# Designing an antibody Fv against HmoA

The target is the heme-degrading monooxygenase HmoA from Luteibacter: MTTPSDPNDSPTPPTPAPGFAVIYRWRIHAGREADFVAAWSRITGLLKSERGSLGARLHRGQDGIWYSYAQWSTEAARAEAFSLGPVDEAAQAVMKDAIAESFPEIPLEPVVDLLIRA

The starting Fv, numbered sequentially along each chain: VH: QVQLQQWGAGLLKPSETLSLTCGVYGESLSKFSWSWVRQPPGKRLEWIGEIFLDIYRNYHPSLKSRVTISLDMSKNQFSLNLTSVTAADTAVYFCARVLGYLGEWLDPWGQGTLVTVSS VL: DIQMTQSPSFVSASVGDRVTITCRASQGIYHGVAWYQQKPGKAPKLVIYATKFLKSGVPSRFSGSGSGTEFTLTISSLQPEDFATYYCQHYNNYLSFGQGTKLEIK

A model of the two together, with the target as the first chain:
């Protein structure tokens, strides 16, 4: 006699819930925006696939400042990821070279998530 | 474990060129950015600059016209040249590995080299 | 440019004391601060990175905290090997260090 297998009883790999978010803010050198986007995208993709990032979104503000919203399970998870060295040294160098000015990060505690997912 | 060891001439006359070398052991130069920092006697640490391969260099604005940081990939070494030295350049010089998301801290450091510029 | 100012410049304390060193930035900090310990004749050693995280191998009596423009390093029970000068450090395009706090045994 076999026990029926409920598809909902199968283990699902855990995806850590975001417990920490942060907004980064930058001004980018004129003419370097495409380089910045490419480098940021490469680094963020690797942080997501290799170092526990829960993803990020990059925005161009109407004020001329660029905003990145990034999510992590904890602030410690972010600190660990950054302590392991660059995920891509060439991309990091391009990103650094494109940045004209950095502003203080804004740490956030996620409270409610009502975003529409595609 | 990454270890840094440094060497170079420690006594210079004014107008000479300071030249120091840092050997990197246990890790490839290509995996990190690398930095030089100096400390005048009894004063705070002063960042000099950093380098990543042939792609990125950044120097403190007050030193940019006199400083060059270079790599020797075949020896896994990087170096500091500071031209036209004066007594104000007397300091202990340290090499260090750059860490963080955008290079926010240094670990580990070399043992330091005292460079004295005579009057 | 963000200027880093430490206080106090000098601390005289006894073994077992709680010691707090403050670092103030002239404006908000991009990614927190690092703290370094330097003993006479030696290179600095990283103690705290990203404001509050201990480097592996650093004793748990060390802690960091702060946000915005004010950051602290605390040693909860001072030991003889903790006699050193302590530096805070910030990054924004280049590294900036505080002037240091010399910690001496009373």
């Amino acid at each position: 006699m076999t026990t029926p297998s409920d598809p909902n009883d199968s283990p699902t790999p855990p995806t850590p819930a975001p417990g920490f978010a942060v907004i980064y803010r930058w001004r980018i050198h004129a003419g370097r925006e495409a380089d910045f986007v490419a480098a940021w995208s490469r680094i963020t993709g690797l942080l997501k696939s290799e170092r526990g990032s829960l993803g990020a979104r990059l925005h161009r503000g109407q004020d001329g400042i660029w905003y990145s919203y990034a999510q992590w399970s904890t602030e410690a998870a972010r600190a660990e990821a950054f302590s392991l060295g660059p995920v891509d040294e060439a991309a990091q160098a391009v990103m650094k070279d494109a940045i004209a000015e950095s502003f203080p990060e804004i740490p956030l505690e996620p409270v409610v998530d009502l975003l529409i997912r595609a | 474990q990454v270890q840094l060891q440094q060497w170079g001439a420690g006594l210079l006359k004014p107008s000479e060129t300071l030249s120091l070398t840092c050997g990197v052991y246990g890790e490839s130069l290509s995996k990190f950015s690398w930095s030089w920092v100096r400390q005048p006697p009894g004063k705070r640490l002063e960042w000099i600059g950093e380098i990543f391969l042939d792609i990125y260099r950044n120097y403190h604005p007050s030193l940019k016209s006199r400083v060059t940081i270079s790599l020797d990939m075949s020896k896994n070494q990087f170096s500091l040249n500071l031209t036209s030295v004066t007594a104000a350049d007397t300091a202990v010089y340290f090499c260090a590995r750059v860490l963080g998301y955008l290079g926010e801290w240094l670990d580990p450091w070399g043992q330091g080299t005292l460079v004295t510029v005579s009057s | 440019d963000i200027q880093m100012t430490q206080s106090p410049s000098f601390v005289s304390a006894s073994v077992g004391d709680r010691v707090t060193i403050t670092c103030r930035a002239s404006q908000g900090i991009y990614h927190g601060v690092a703290w370094y310990q330097q003993k006479p004749g030696k290179a600095p050693k990283l103690v705290i990175y990203a404001t509050k995280f201990l480097k592996s191998g650093v004793p748990s009596r060390f802690s960091g905290s702060g946000s915005g423009t004010e950051f602290t390093l605390t040693i909860s029970s001072l030991q003889p090997e903790d006699f050193a000068t302590y530096y805070c450090q910030h990054y924004n395009n280049y590294l900036s260090f505080g002037q240091g706090t010399k910690l001496e045994i009373k």

All structures here are computer models, and every effect on binding is predicted from them, not measured.

1. Heavy-chain G103→W / light-chain I29→L leaves predicted affinity about the same. The tryptophan reaches target R78 and F82, while the leucine stays at the fringe. Heavy-chain Y101 and L102 gain packing, but Y101 loses its backbone hydrogen bond to target Q92 and L102 no longer rests on target K96. Gains and losses may cancel, and the starting design stays.

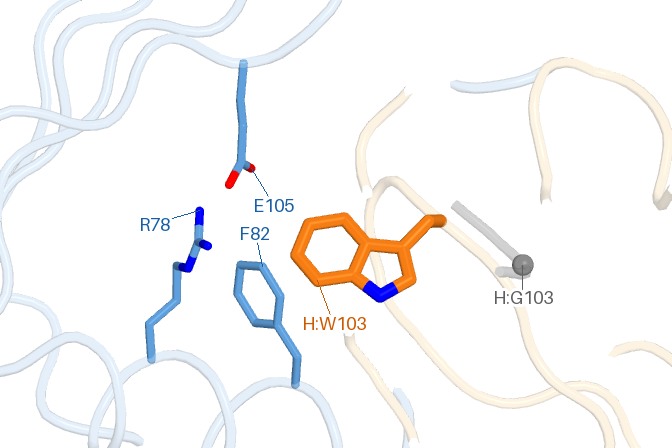
Heavy-chain G103→W near target R78, F82 and E105, with the old binder laid onto the new pose; in close-ups the old side chain is gray, the new one orange and the target blue. Each close-up shows one of several predicted models, with close polar atoms joined by dashes; only those that persist from model to model count as bonds in the text.

2. With light-chain I29→V / Y30→R, predicted affinity rises. The arginine gives up the tyrosine's contacts with target W26, but lies along target S102, F103 and P104, hydrogen-bonds to the S102 backbone and keeps the backbone pairing with target E105. The valine only grazes the target, so the arginine seems the likelier cause, though neither is tested alone. This becomes the best design so far.

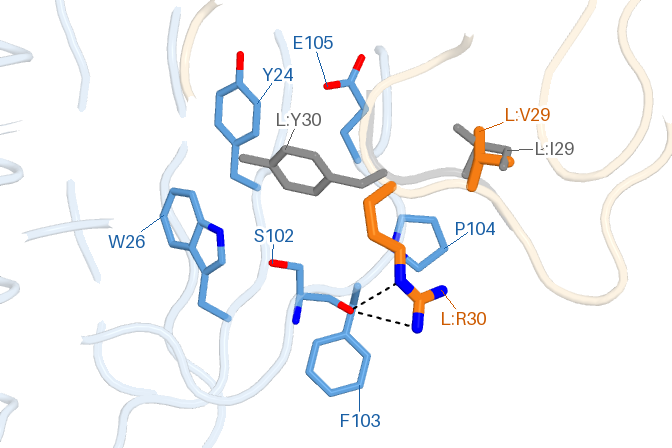
Light-chain I29→V / Y30→R beside target W26 and S102 through E105.

3. Light-chain R30→N / F53→M ranks lower. The shorter asparagine loses the hydrogen bonds to target S102 and E105, and the methionine finds no stable contact where phenylalanine covered the target helix at E75, A76 and A79. The pose shifts, breaking the hydrogen bonds from heavy-chain S33 to target E89. Either mutation could be responsible, and both are dropped.

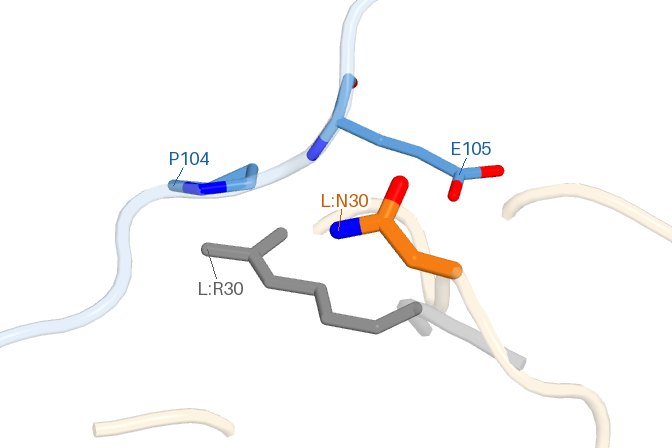
Light-chain R30→N near target P104 and E105, with the old binder laid onto the new pose.

4. Heavy-chain L102→V / light-chain V29→W is expected to hurt. Valine keeps the backbone hydrogen bond to target K96 but loses leucine's packing against target M95 and K96, probably for lack of reach. The tryptophan makes no lasting contact in return. Again the pose moves and the bonds to target E89 disappear, and the pair is discarded.

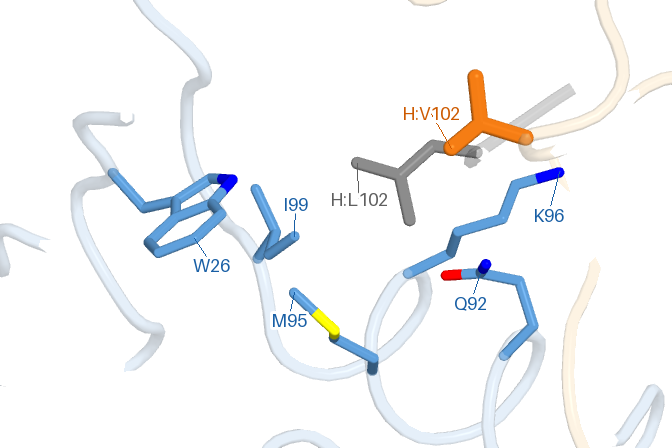
Heavy-chain L102→V among target W26, Q92, M95, K96 and I99.

5. Predicted affinity falls sharply with heavy-chain G100→E / light-chain F53→L. The variant cannot be placed reliably on the target, so its contacts are unknown. The glycine's backbone was hydrogen-bonded to target Q92, and so close an approach may leave no room for a charged side chain. Losing the aromatic ring at light-chain 53 may also matter. Neither is kept.

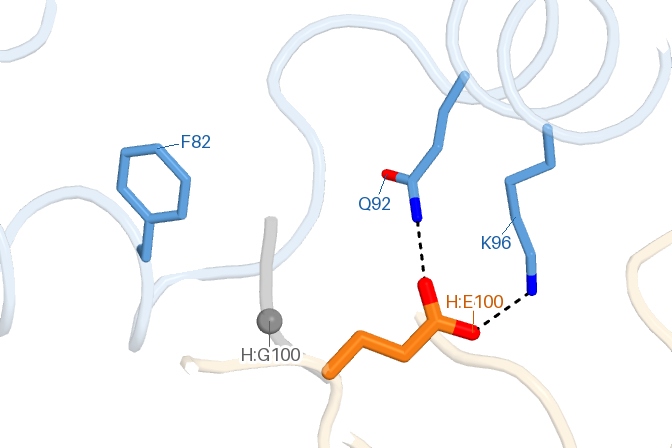
Heavy-chain G100→E with target F82, Q92 and K96.

6. Heavy-chain K31→W / light-chain H31→M ranks much worse. The tryptophan, like the lysine, hardly meets the target. Methionine packs against target Y24, F82 and E105 but cannot replace histidine's hydrogen bond to E105. Neighboring light-chain R30 loses its hold on the target S102 backbone and F103, and heavy-chain W105 leaves target S83. These scattered losses may add up, and the variant is set aside.

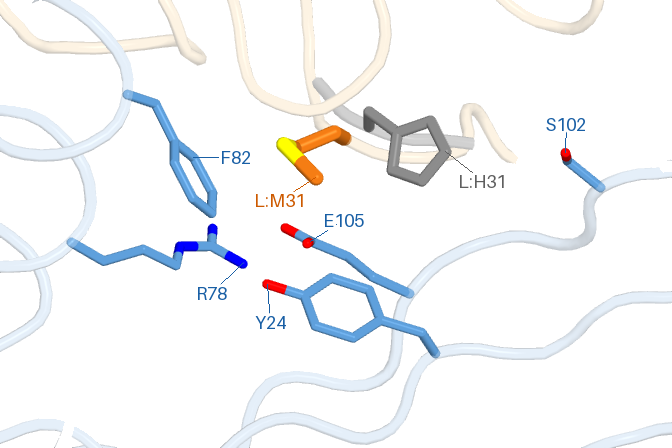
Light-chain H31→M among target Y24, R78, F82, S102 and E105.

7. Heavy-chain S33→L / light-chain H31→S is expected to help. Leucine trades hydrogen bonds with target E89 for packing against target K96, while the small serine only brushes target E105. Light-chain Y91 gains a hydrogen bond to K96, and heavy-chain Y101 reaches target L47. Since histidine's bond to E105 is lost here too, that bond appears dispensable. The pair carries forward in the new best design so far.

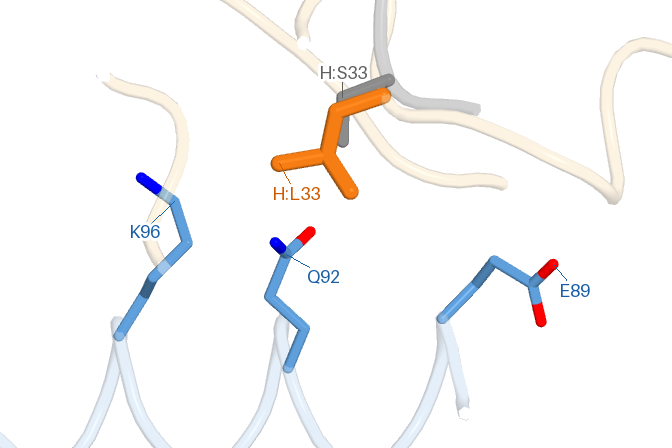
Heavy-chain S33→L near target E89, Q92 and K96.

8. Heavy-chain E50→V / I55→F brings a large fall in predicted affinity. Phenylalanine sits on target A90 just as isoleucine did, but valine cannot form the glutamate's salt bridge with target K96. Leaving that lysine without its opposite charge is the likelier explanation, although the mutations are not separated. Both are dropped.

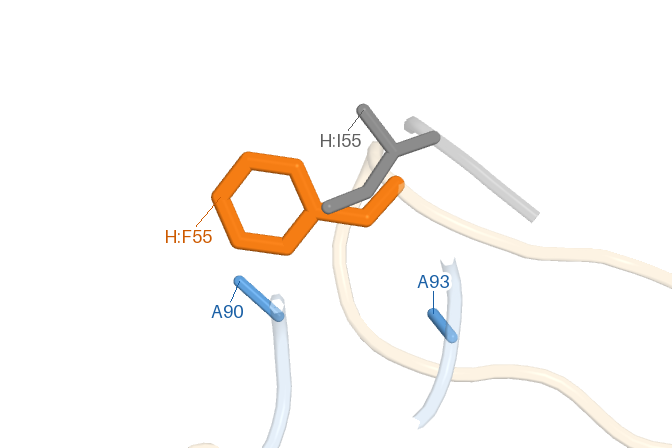
Heavy-chain I55→F beside target A90 and A93.

9. Light-chain V29→I / R30→Y, which restores both starting residues, ranks lower. Tyrosine keeps the backbone pairing with target E105 but lacks arginine's packing on target F103 and P104 and its bond to the S102 backbone. Light-chain N92 picks up a bond to that backbone, apparently without making up the difference. V29 and R30 stay in the light chain.

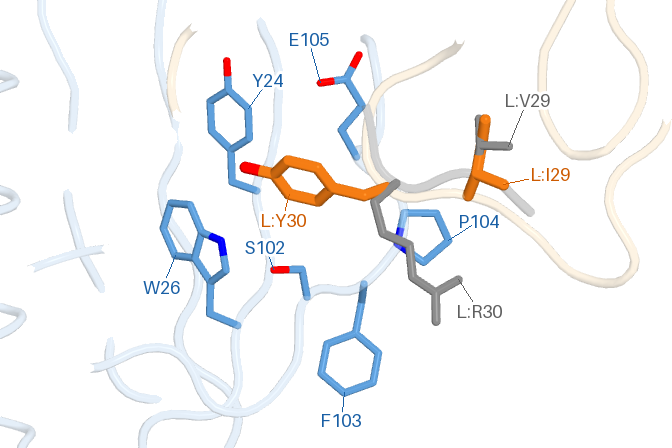
Light-chain V29→I / R30→Y beside target Y24, W26 and S102 through E105.

10. Light-chain G28→K / F53→I ranks far lower. Lysine adds packing on target P104, while isoleucine holds target A76 and A79 but loses E75. A branched side chain may cover this helix less well than a flat ring, or the loop may need glycine's flexibility. The small contact changes do not explain so large a drop, and neither mutation is kept.

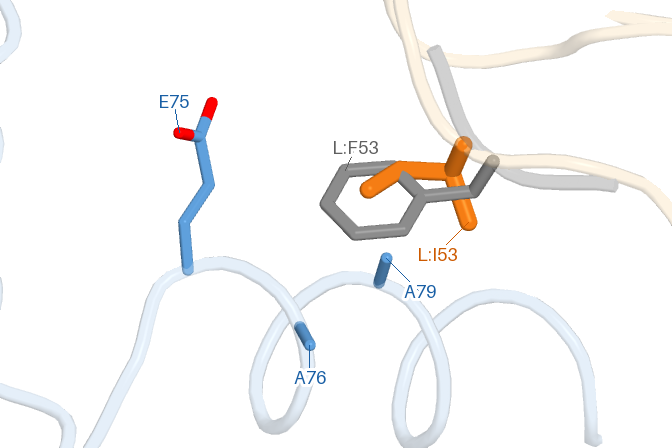
Light-chain F53→I against target E75, A76 and A79.

11. Heavy-chain F32→R / Y101→P is expected to hurt badly, and no trustworthy pose emerges. Phenylalanine had rested on target G85 and P86, and tyrosine had filled a largely hydrophobic pocket of target Y24, W26, L47, F82 and M95. Proline lacks both the tyrosine's reach and a backbone NH, and arginine brings charge to a nonpolar contact. Either could be disruptive, and both are discarded.

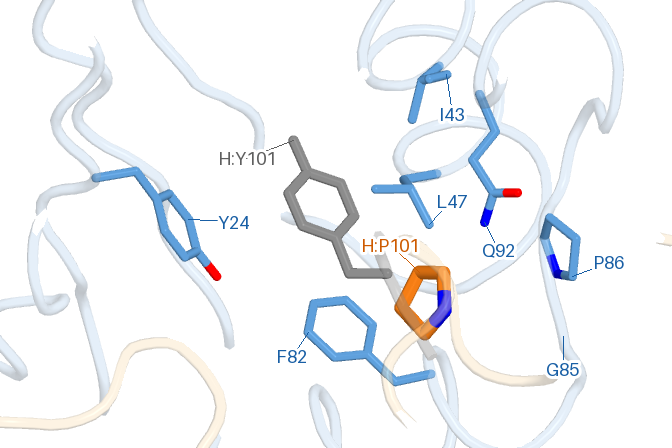
Heavy-chain Y101→P with target Y24, I43, L47, F82, G85, P86 and Q92.

12. With heavy-chain Y101→K / light-chain K52→Y, predicted affinity falls steeply. The new lysine keeps the backbone bond to target Q92 but touches only F82 in the target pocket, an environment poorly suited to a charge. The new tyrosine replaces a salt bridge to target E75 with simple packing. Both losses plausibly contribute, and the best design so far stands.

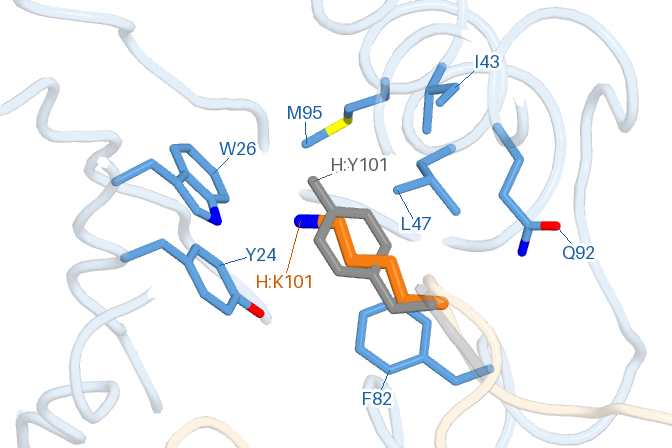
Heavy-chain Y101→K among target Y24, W26, I43, L47, F82, Q92 and M95.

13. Light-chain S31→G / F53→Y ranks much worse. Tyrosine preserves the packing on target E75, A76 and A79 and even adds a hydrogen bond to the A76 backbone, while glycine remains marginal near target E105. Heavy-chain G100 loses a backbone bond to target F82, but the contacts hardly account for a decline this large. The pair is dropped.

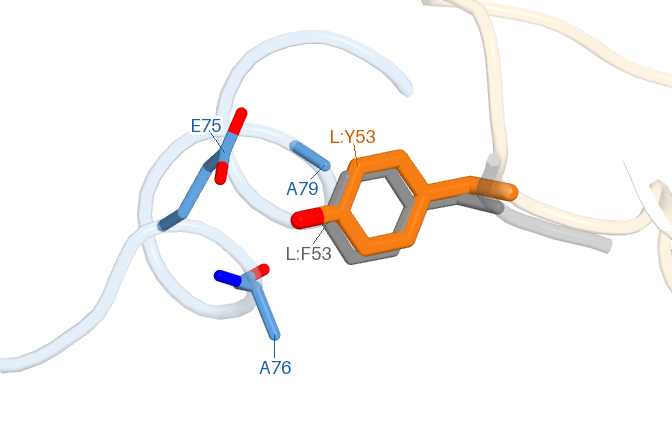
Light-chain F53→Y against target E75, A76 and A79.

14. Predicted affinity rises with heavy-chain L33→G / light-chain R30→Y. Glycine gives up packing on target K96 and makes a backbone hydrogen bond to target E89. Heavy-chain F52 moves onto target Q92 and K96, and heavy-chain L53 onto E89. The tyrosine hydrogen-bonds to target W26. Because R30→Y was part of a lower-ranked pair in variant 9, the room freed by glycine may be what helps, though this is not isolated. Both mutations join the best design so far.

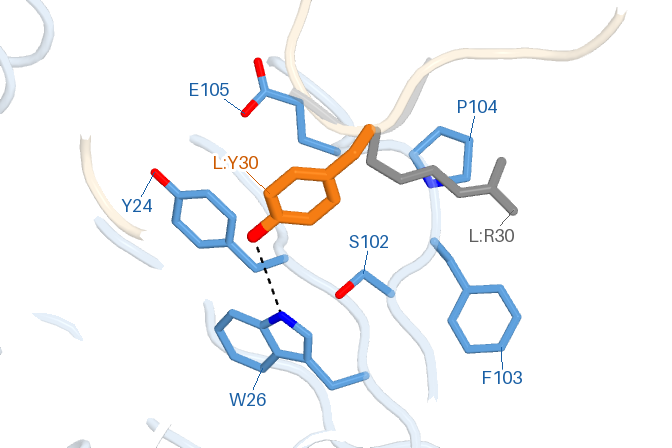
Light-chain R30→Y beside target Y24, W26 and S102 through E105.

15. Heavy-chain K31→F / light-chain Y49→W ranks worse. Phenylalanine stays at the edge of the interface, and tryptophan, in the framework, covers the same target A79 and S83 as tyrosine. Hydrogen bonds disappear between heavy-chain G100 and target F82 and between light-chain Y30 and target W26. The added bulk may nudge the Fv out of position, and neither mutation is retained.

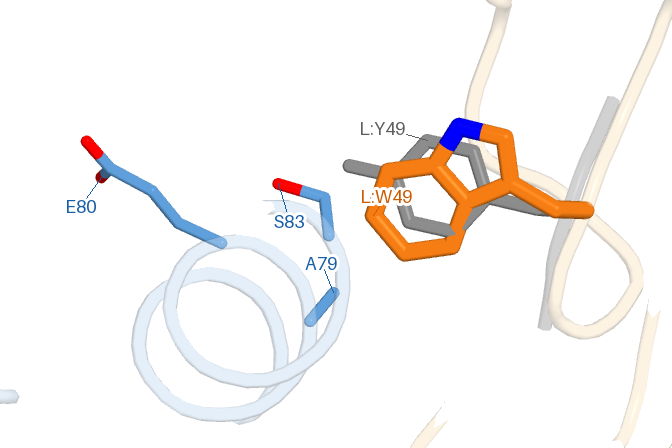
Light-chain Y49→W near target A79, E80 and S83.

16. Heavy-chain L99→P / light-chain Y30→F lowers predicted affinity sharply. Phenylalanine adds packing on target F103 but has no hydroxyl to bond with target W26. Proline gains a backbone bond to target G85, while the bond to target F82 passes from heavy-chain G100 to Y101, and heavy-chain G33 loses target E89. This suggests that proline reshapes the loop, though the missing hydroxyl may share the cost. Both are dropped.

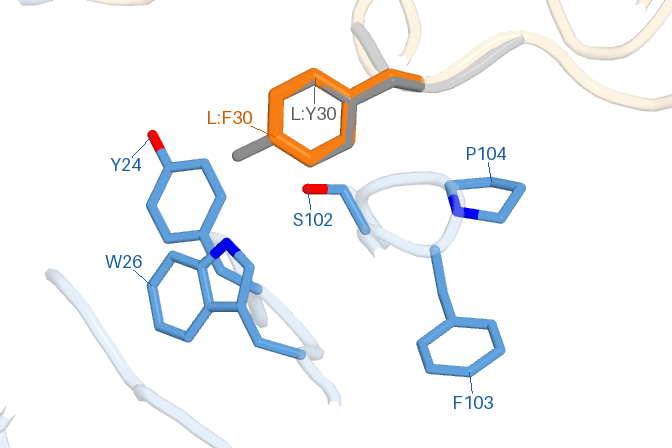
Light-chain Y30→F beside target Y24, W26, S102, F103 and P104.

17. Heavy-chain Y101→L / L102→F is expected to hurt. Leucine retains only F82 of the tyrosine's packing partners on the target. Phenylalanine covers target Y24 and W26 but gives up packing on target M95 and K96. Both keep their backbone bonds, yet heavy-chain G100 loses its bond to target F82 and light-chain S31 its bond to target E105. The swapped shapes seem to fit less well, and the variant is not kept.

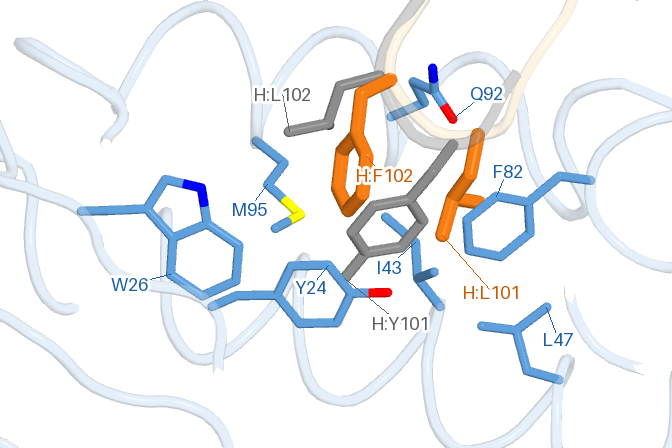
Heavy-chain Y101→L / L102→F among target Y24, W26, I43, L47, F82, Q92 and M95.

The best design overall is variant 14, which ranks far higher than the start and has a confidently predicted interface. Its net mutations are heavy-chain S33→G and light-chain I29→V / H31→S.

Its sequence is: VH: QVQLQQWGAGLLKPSETLSLTCGVYGESLSKFGWSWVRQPPGKRLEWIGEIFLDIYRNYHPSLKSRVTISLDMSKNQFSLNLTSVTAADTAVYFCARVLGYLGEWLDPWGQGTLVTVSS VL: DIQMTQSPSFVSASVGDRVTITCRASQGVYSGVAWYQQKPGKAPKLVIYATKFLKSGVPSRFSGSGSGTEFTLTISSLQPEDFATYYCQHYNNYLSFGQGTKLEIK

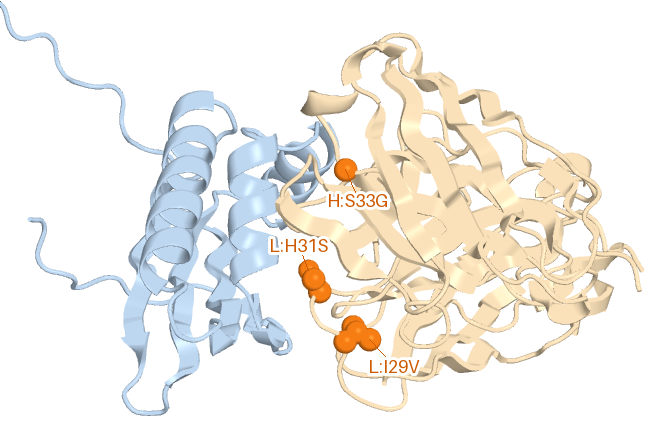
The final complex, with the target pale blue, the binder pale orange and side chains that differ from the start as orange spheres.

Although every mutation was tested in a pair, the predictions favor a recognizable pattern. At the center, heavy-chain G100, Y101 and L102 supply backbone hydrogen bonds to target F82, Q92 and K96, with a large aromatic at 101 and a leucine at 102 covering the hydrophobic surface around target W26 and M95. Complementary charges flank this core: heavy-chain E50 for target K96, and light-chain K52 for target E75.

Aromatic rings suit the surrounding surfaces, with light-chain Y49 and F53 on the target helix from E75 to S83, heavy-chain F32 on target G85 and P86, and heavy-chain F52 and Y56 on the target helix around A93. Light-chain 30 pairs its backbone with target E105 and can be arginine or tyrosine, depending on context. The top-ranked design has small residues at heavy-chain 33 and light-chain 29 and 31.

The predictions argue against proline or charge in the central heavy-chain loop, breaking either salt bridge, replacing light-chain F53, and adding bulky aromatics at marginal positions such as heavy-chain 31 and light-chain 29.